# Designing a minibinder against a colicin-like immunity protein

The target is a self-protective colicin-like immunity protein from Mucilaginibacter, or possibly one domain of it.

Target sequence: MKLTDKIHLEKYIELITQFLNKQISAKDFETRFLSERREDKYWMSGLFNKDVGQILDTLFLDIDEFTPDELYAENDLYAINEAELRSRTAFIFTKLEKYI

The starting design is a minibinder of 66 residues: MSLKEALERVIERIKNRKKRFELKVKENEGASEETLKELFEDFVKLVKEIFLGYYKRYRWEQEEAQ

Here is the predicted structure of the unmutated complex.
């Protein structure tokens, strides 16, 4: 839709693709995604189209819910493992495809 | 999701982030004051974004339900 959205999505699409192709680990994906997001003034200023922003915000929460096995607590009903993160990330990617 | 669910998610996420932060501090025992300050600032920013993230999700889901 917006060319600027497309430009600013590229770094996240690269990370998503590397993760889905098993080129980087879930921990590496989490670390790099959170680092890129923290410094992203375009995202933090709300400049993404509403639909794109909601998709990215959803992915942020999915990545935050990812919990390495060593930190997993049985009473945490909302923590997800790597397999679930991959499933959710793949779904996110299908939603982002029409904007890239 | 309901407001109760959003609050429960935030609580569990913060507990998880606290555990991860404690491990990071332990792994950085003896680090410079500058490094420890950066770890703390990153933790504070992430906690704020988690709170805002679940609040925003709750709000837009309320809007869609109308």
């Amino acid at each position: 839709m917006k060319l600027t959205d497309k430009i600013h999505l590229e770094k996240y699409i690269e990370l998503i693709t590397q993760f889905l192709n098993k080129q980087i680990s879930a921990k590496d994906f989490e670390t790099r995604f959170l680092s890129e997001r923290r410094e992203d003034k375009y995202w933090m200023s709300g400049l993404f189209n509403k639909d794109v922003g909601q998709i990215l915000d959803t992915l942020f929460l999915d990545i935050d819910e990812f919990t390495p096995d060593e930190l997993y607590a049985e009473n945490d009903l909302y923590a997800i493992n790597e397999a679930e993160l991959r499933s959710r990330t793949a779904f996110i990617f299908t939603k982002l495809e029409k904007y890239i | 999701m309901s407001l109760k669910e959003a609050l429960e998610r935030v609580i569990e996420r913060i507990k998880n982030r606290k555990k991860r932060f404690e491990l990071k501090v332990k792994e950085n025992e003896g680090a410079s004051e500058e490094t420890l300050k950066e770890l703390f600032e990153d933790f504070v920013k992430l906690v704020k974004e988690i709170f805002l993230g679940y609040y925003k999700r709750y709000r837009w889901e309320q809007e869609e339900a109308q």

The site is a mostly helical surface with adjoining loops. It includes the target's acidic Glu30, Asp57, Asp64, Glu65 and Asp76, its basic Lys27, Arg37, Arg38 and Lys50, and its nonpolar or aromatic Leu34, Phe60, Leu61, Leu71 and Tyr78. The binder meets it with two helices.

All structures and outcomes here are computed, so real binding may differ. Each variant is made from the best design so far and compared with it, and a change is carried forward only if it improves the prediction.

## R13Y

What happens when Arg13, in the binder's first helix, becomes tyrosine?

The variant is predicted to bind far worse. Arg13 lies against the target's Glu65 and forms a salt bridge with Asp76. With tyrosine, the binder cannot be placed reliably, so there are no new contacts to read. A rigid, neutral ring is probably a poor substitute for a flexible, positive side chain in these acidic surroundings.

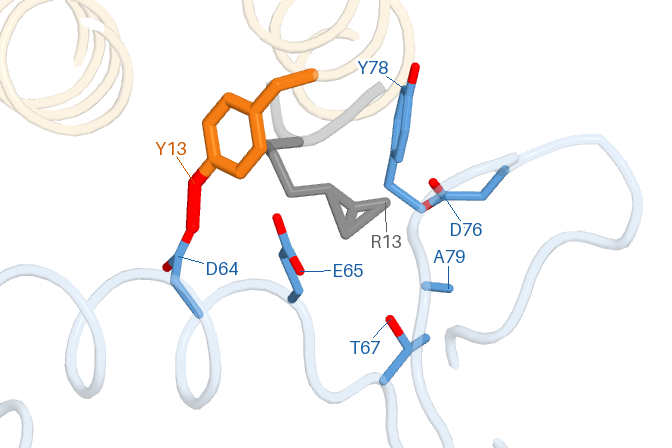
R13Y, with the old side chain in gray, the new one in orange and target residues, including Asp64, Glu65 and Asp76, in blue. Here and below, any dashes link polar atoms that lie close in one sampled model; some don't hold up in repeat predictions, and the text doesn't count them.

## I50N

How does asparagine do in place of Ile50, in the binder's second helix?

Predicted affinity is lower. Ile50 rests against the target's Asp64, and asparagine makes a hydrogen bond to that residue instead. Nearby, the binder's Leu46 loses contact with the target's Phe60. The new bond may not repay the loss of nonpolar packing, and asparagine is also less comfortable in a helix.

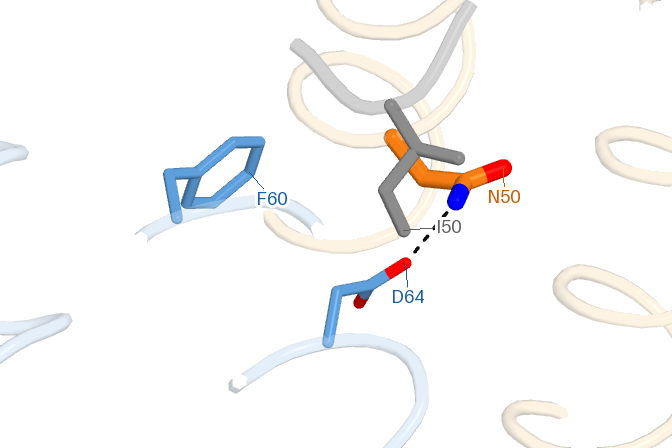
I50N beside the target's Phe60 and Asp64.

## R20Y

What does tyrosine do at position 20 of the binder's first helix?

This change is predicted to diminish binding. Arg20 forms a salt bridge with the target's Glu30, hydrogen bonds to the backbone of Phe66 and touches Leu71. Tyrosine keeps only the Leu71 contact. The lost polar bonds need not be the cause, since the bulky ring may itself fit awkwardly beside this loop.

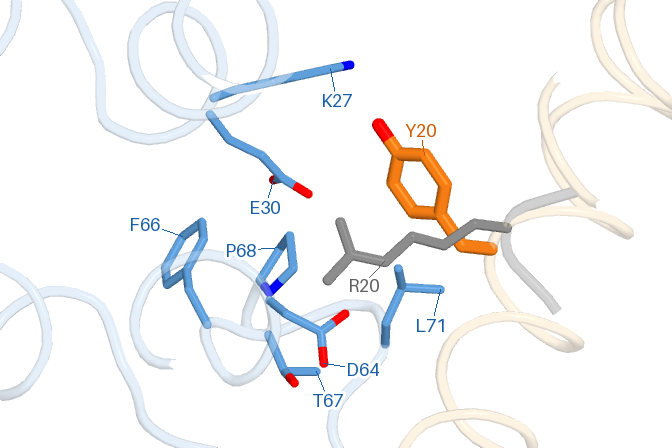
R20Y with target residues including Glu30, Phe66 and Leu71.

## K19M

What if the neighboring binder residue, Lys19, becomes methionine?

Predicted affinity is about the same. Lys19 only grazes the target's Leu71 and Ala73, whereas methionine settles against Leu71. The nonpolar pairing is chemically reasonable, but it seems to add little from this position at the rim of the interface.

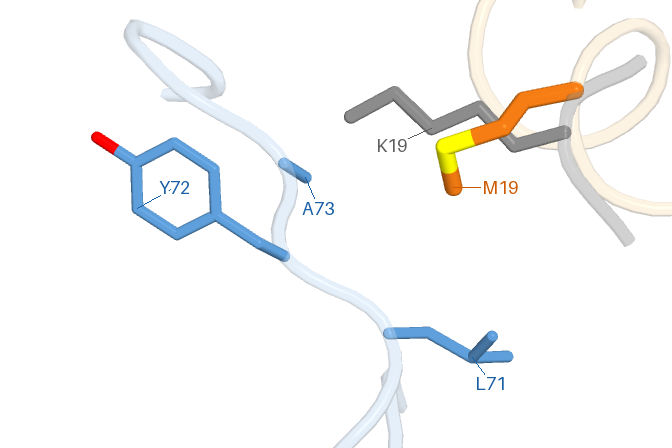
K19M near the target's Leu71, Tyr72 and Ala73.

## R17V

How does the binder fare with valine in place of Arg17, in its first helix?

It is predicted to bind much worse. Arg17 bridges the target's Glu30 and Asp64 through its positive charge. Valine is short and uncharged, and the variant has no dependable modelled position on the target. This suggests that the arginine helps hold the whole binder in place.

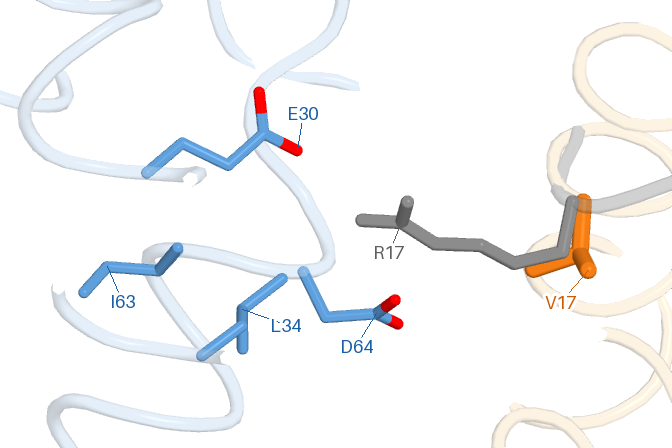
R17V with the target's Glu30, Leu34, Ile63 and Asp64.

## R57W

What comes of replacing Arg57, in the binder's second helix, with tryptophan?

Predicted affinity is lower. Both side chains lie against the target's Leu61, so the contacts do not explain the drop. One possibility is that arginine's charge suits the nearby acidic surface, which includes the target's own Asp57, in a way a neutral ring cannot.

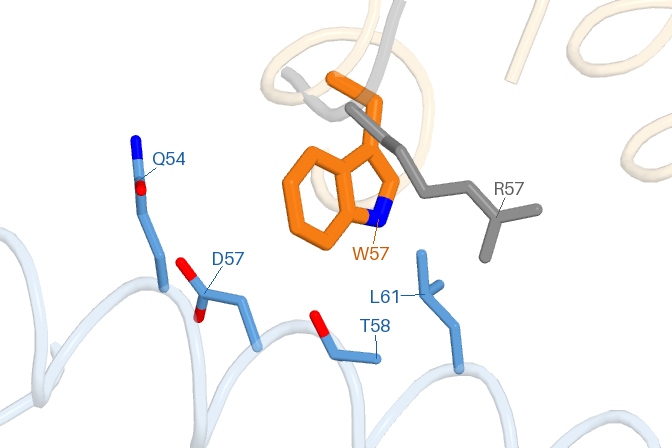
R57W with the target's Gln54, Asp57, Thr58 and Leu61.

## R20M

How does methionine compare with the binder's Arg20?

The variant is predicted to bind about as well. Like tyrosine, methionine keeps the contact with the target's Leu71 and gives up the bonds to Glu30 and the Phe66 backbone. The binder's Leu23 also comes to touch Leu71. Arginine's polar bonds therefore look dispensable, and tyrosine's difficulty is more likely one of shape.

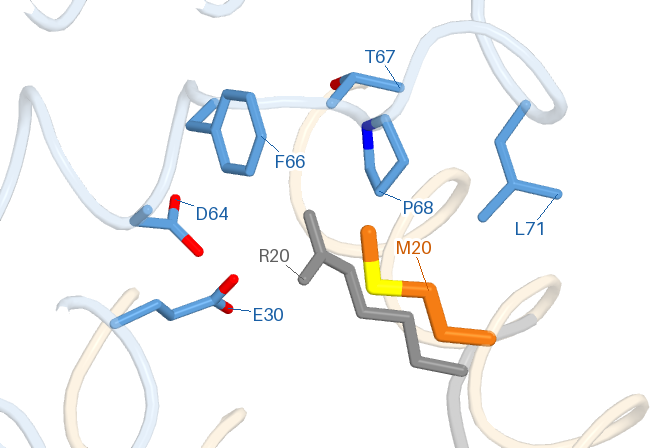
R20M with target residues including Glu30, Phe66 and Leu71.

## R9K

What is the effect of swapping Arg9, in the binder's first helix, for lysine?

There is little change in predicted binding. Lysine reproduces both the salt bridge with the target's Glu65 and the contact with Tyr78, so either long, positive side chain appears to serve. The binder's Glu8 loses its hydrogen bond and packing with Tyr78 at no evident net cost.

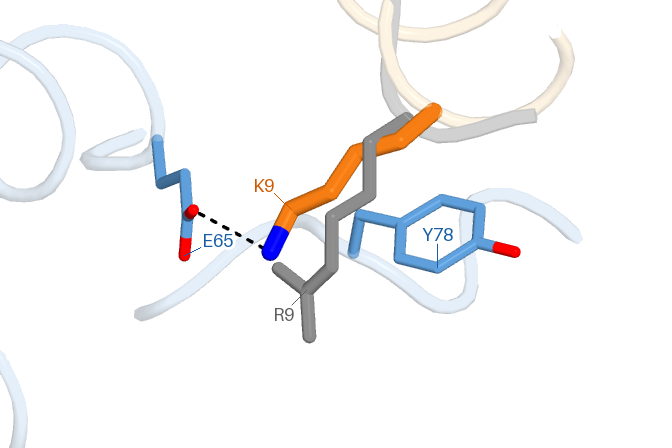
R9K beside the target's Glu65 and Tyr78.

## R13H

What happens with histidine in place of the binder's Arg13?

The variant is predicted to bind worse. Histidine touches the target's Leu61, Asp64 and Glu65 and hydrogen bonds to Asp64, but the salt bridge with Asp76 is gone. The binder's Ile50 also loses contact with Asp64. Histidine is less damaging than tyrosine, yet both results suggest that this acidic patch prefers arginine's reach and charge to a mostly neutral ring.

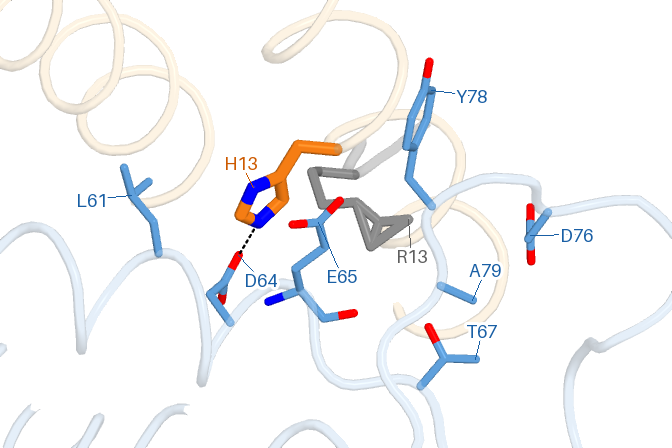
R13H with target residues including Leu61, Asp64, Glu65 and Asp76.

## W60Y

What if Trp60, late in the binder's second helix, becomes tyrosine?

Predicted affinity stays roughly level. Tryptophan lies against the target's Gln54 and Asp57. Tyrosine keeps the Gln54 contact and hydrogen bonds to Asp57 instead. This polar edge of the site seems to accept either aromatic side chain.

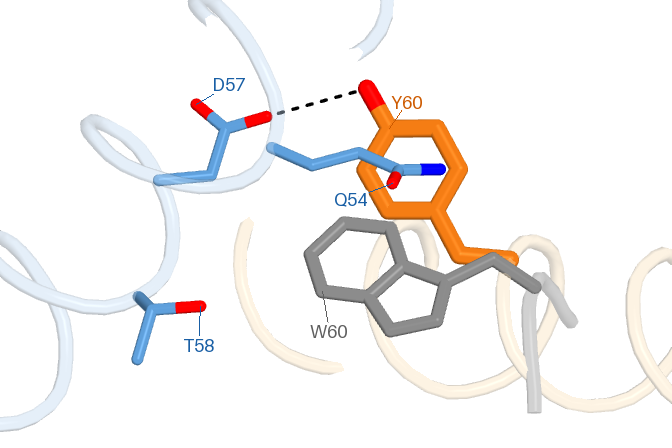
W60Y with the target's Gln54, Asp57 and Thr58.

## R20K

How does lysine perform in place of the binder's Arg20?

Predicted binding is essentially unchanged. Lysine keeps the salt bridge with the target's Glu30, the hydrogen bond to the Phe66 backbone and the contact with Leu71. It is long, flexible and positive like arginine, so it plausibly does the same job.

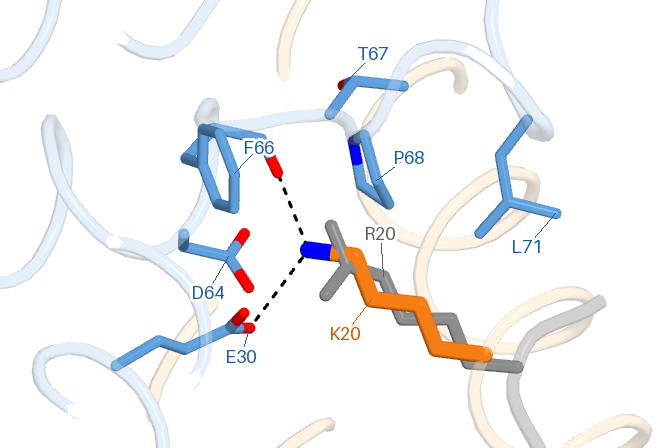
R20K with target residues including Glu30, Phe66 and Leu71.

## E49Y

What does tyrosine do in place of Glu49, in the binder's second helix?

It is predicted to diminish binding. Glu49 rests against the target's Arg37 and Phe60 and forms a salt bridge with Arg37. Tyrosine touches Phe60 and Met44 but offers no charge. With both Arg37 and Arg38 close by, an acidic side chain is probably worth more here than added nonpolar contact.

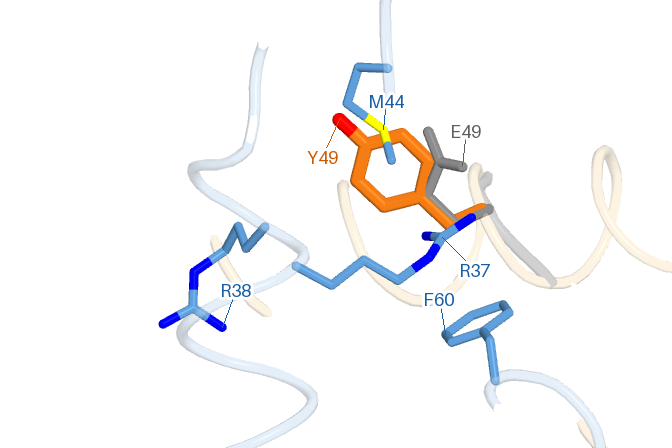
E49Y with the target's Arg37, Arg38, Met44 and Phe60.

## R20E

What happens when the charge at binder position 20 is reversed with glutamate?

The variant is predicted to bind better, and it becomes the best design so far. Glutamate gives up arginine's bonds to the target's Glu30 and Phe66, keeps the Leu71 contact and forms a salt bridge with Lys27. The binder's Arg13 gains a salt bridge with Asp64, and its Arg17 gains a hydrogen bond to the backbone of that residue.

There are apparent costs: the binder's Glu20 sits near the like-charged Glu30, and its Arg17 near Lys27. The new salt bridge and the closer engagement of Asp64 may outweigh them. Since methionine and lysine both match arginine here, the gain probably comes from adding a negative charge more than from removing a positive one.

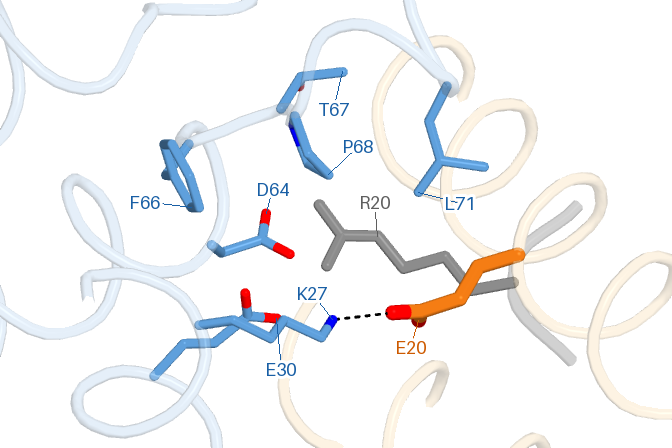
R20E with target residues including Lys27, Glu30, Asp64 and Leu71.

## N16I

With R20E in place, how does isoleucine do at Asn16 of the binder's first helix?

It is predicted to boost binding, so N16I is carried forward with R20E. Asparagine only brushes the target's Thr67, Leu71 and Asp76, while isoleucine sits against Leu71. A nonpolar side chain likely shields this leucine from water better than a small polar one. Methionine at binder position 19 reaches the same leucine without a gain, so placement appears to matter too.

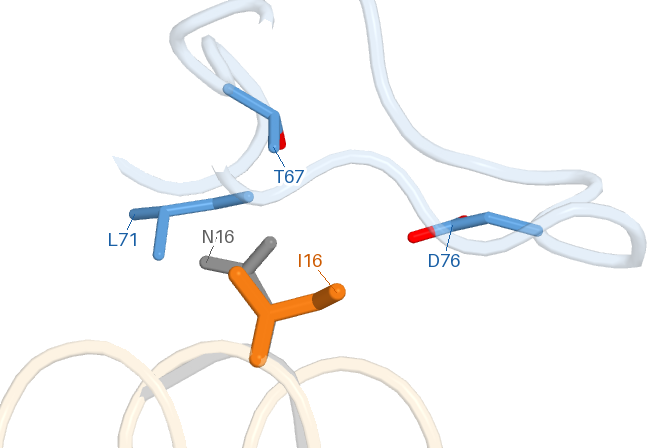
N16I with the target's Thr67, Leu71 and Asp76.

## R57D

What if the binder's Arg57 becomes aspartate?

Predicted affinity is lower. Aspartate still touches the target's Leu61, and the binder's Trp60 even gains contact with Lys50 and a hydrogen bond to the target's Asp57. The contacts again leave the drop unexplained. Tryptophan and aspartate both remove a flexible, positive side chain from a largely acidic face, which may be their shared drawback.

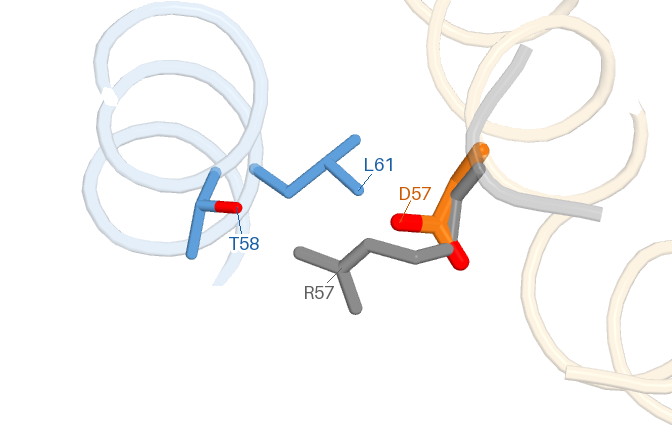
R57D beside the target's Thr58 and Leu61.

## K45F

How does phenylalanine compare with Lys45, in the binder's second helix?

The variant is predicted to bind worse. Both side chains lie against the target's Arg38. Around them, the binder's Glu49 switches its salt bridge from Arg38 to Arg37, Leu46 regains contact with Phe60, and Lys56 stops lying against the target's Asp57. These mixed shifts give no clear cause, though a nonpolar ring may be ill suited to such charged surroundings.

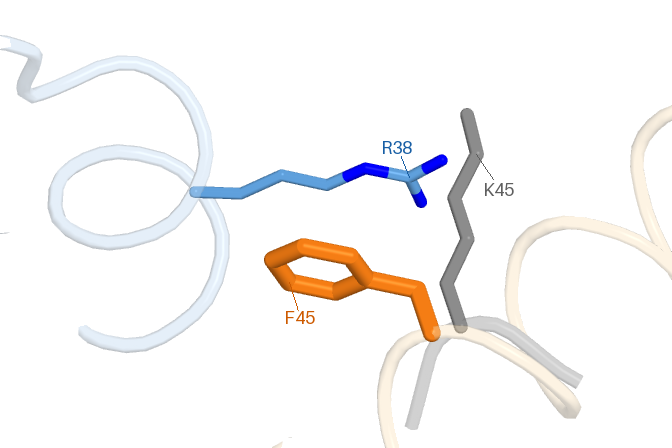
K45F beside the target's Arg38.

## E63Q

What follows from turning Glu63, near the end of the binder's second helix, into glutamine?

Predicted affinity barely moves. In the best design so far, Glu63 forms a salt bridge with the target's Lys50, whereas glutamine makes no lasting contact with the target. Salt bridges at the edge of an interface compete with water, and this one seems to contribute little.

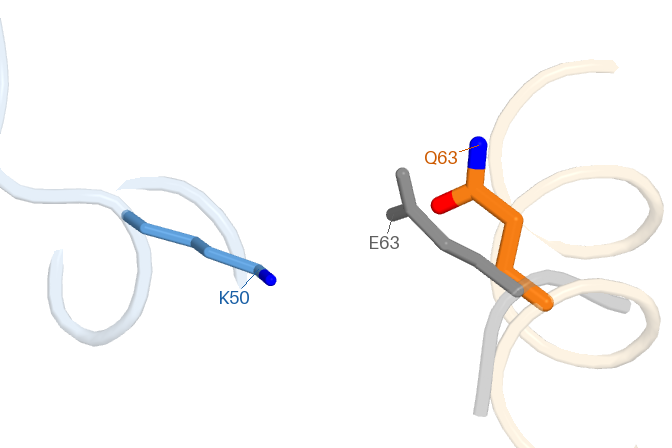
E63Q near the target's Lys50.

## R17H

What happens when histidine replaces the binder's Arg17?

Predicted affinity is far lower. Arg17 forms salt bridges with the target's Glu30 and Asp64 and hydrogen bonds to the Asp64 backbone. Histidine touches and hydrogen bonds to Asp64 alone, and the binder shifts on the target. Its Ile16 leaves Leu71 for Asp76, and its Glu20 loses the salt bridge with Lys27.

As with valine, a shorter side chain without a firm positive charge seems unable to anchor the first helix. Here the contacts of both retained changes are lost as well.

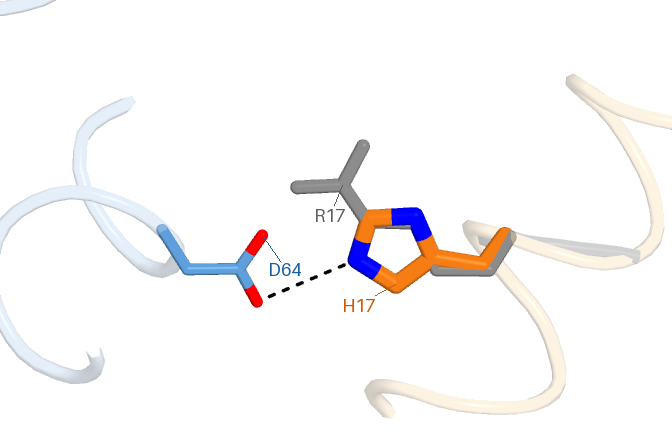
R17H beside the target's Asp64, with the old binder laid onto the new pose.

## E12V

How does valine do in place of Glu12, in the binder's first helix?

The variant is predicted to bind about the same, and the change is not kept. Glu12 lies against the target's Tyr78, and valine touches both Tyr78 and Asp76. Glu12 is close to the like-charged Asp76 in the starting design but no longer in the best design so far, so there may be little repulsion left to relieve.

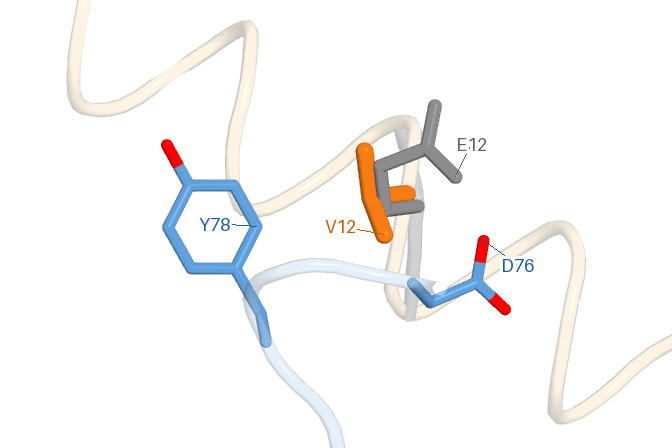
E12V beside the target's Asp76 and Tyr78.

## The final design

The best design overall is N16I+R20E. It is predicted to bind far better than the starting design, and its interface is modelled with confidence.

Final sequence: MSLKEALERVIERIKIRKKEFELKVKENEGASEETLKELFEDFVKLVKEIFLGYYKRYRWEQEEAQ

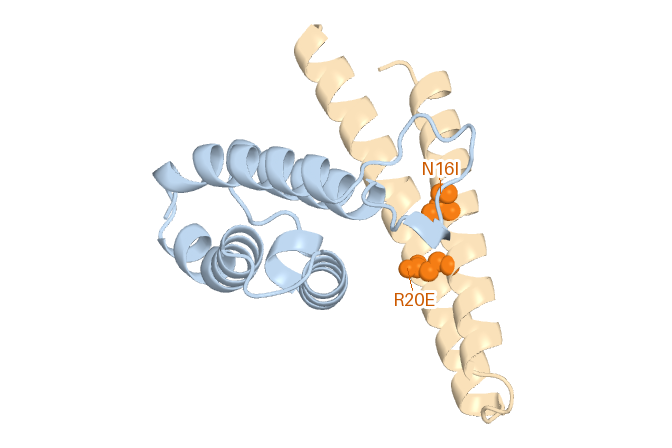
The final complex, with the target in pale blue, the binder in pale orange and the side chains changed by N16I+R20E as orange spheres.

## What does this target want from a binder?

Above all, the predictions favor arginine at binder positions 13 and 17, facing the acidic patch around the target's Asp64. In the final design, Arg17 spans Glu30 and Asp64, while Arg13 engages Asp64, Glu65 and Thr67. Beside them, the predictions favor nonpolar isoleucine at binder position 16 against the target's Leu71, and glutamate at position 20 paired with its Lys27.

On the binder's second helix, they favor keeping acidic Glu49 by the target's Arg37 and Arg38, nonpolar Ile50 against Asp64, Lys45 by Arg38 and Arg57 over Leu61. Binder positions 9, 12, 19, 60 and 63 tolerate the substitutions tried.

The predictions argue against shortening or neutralizing the two anchoring arginines, placing aromatic rings at binder positions 13, 20, 45, 49 or 57, and introducing asparagine at 50 or aspartate at 57.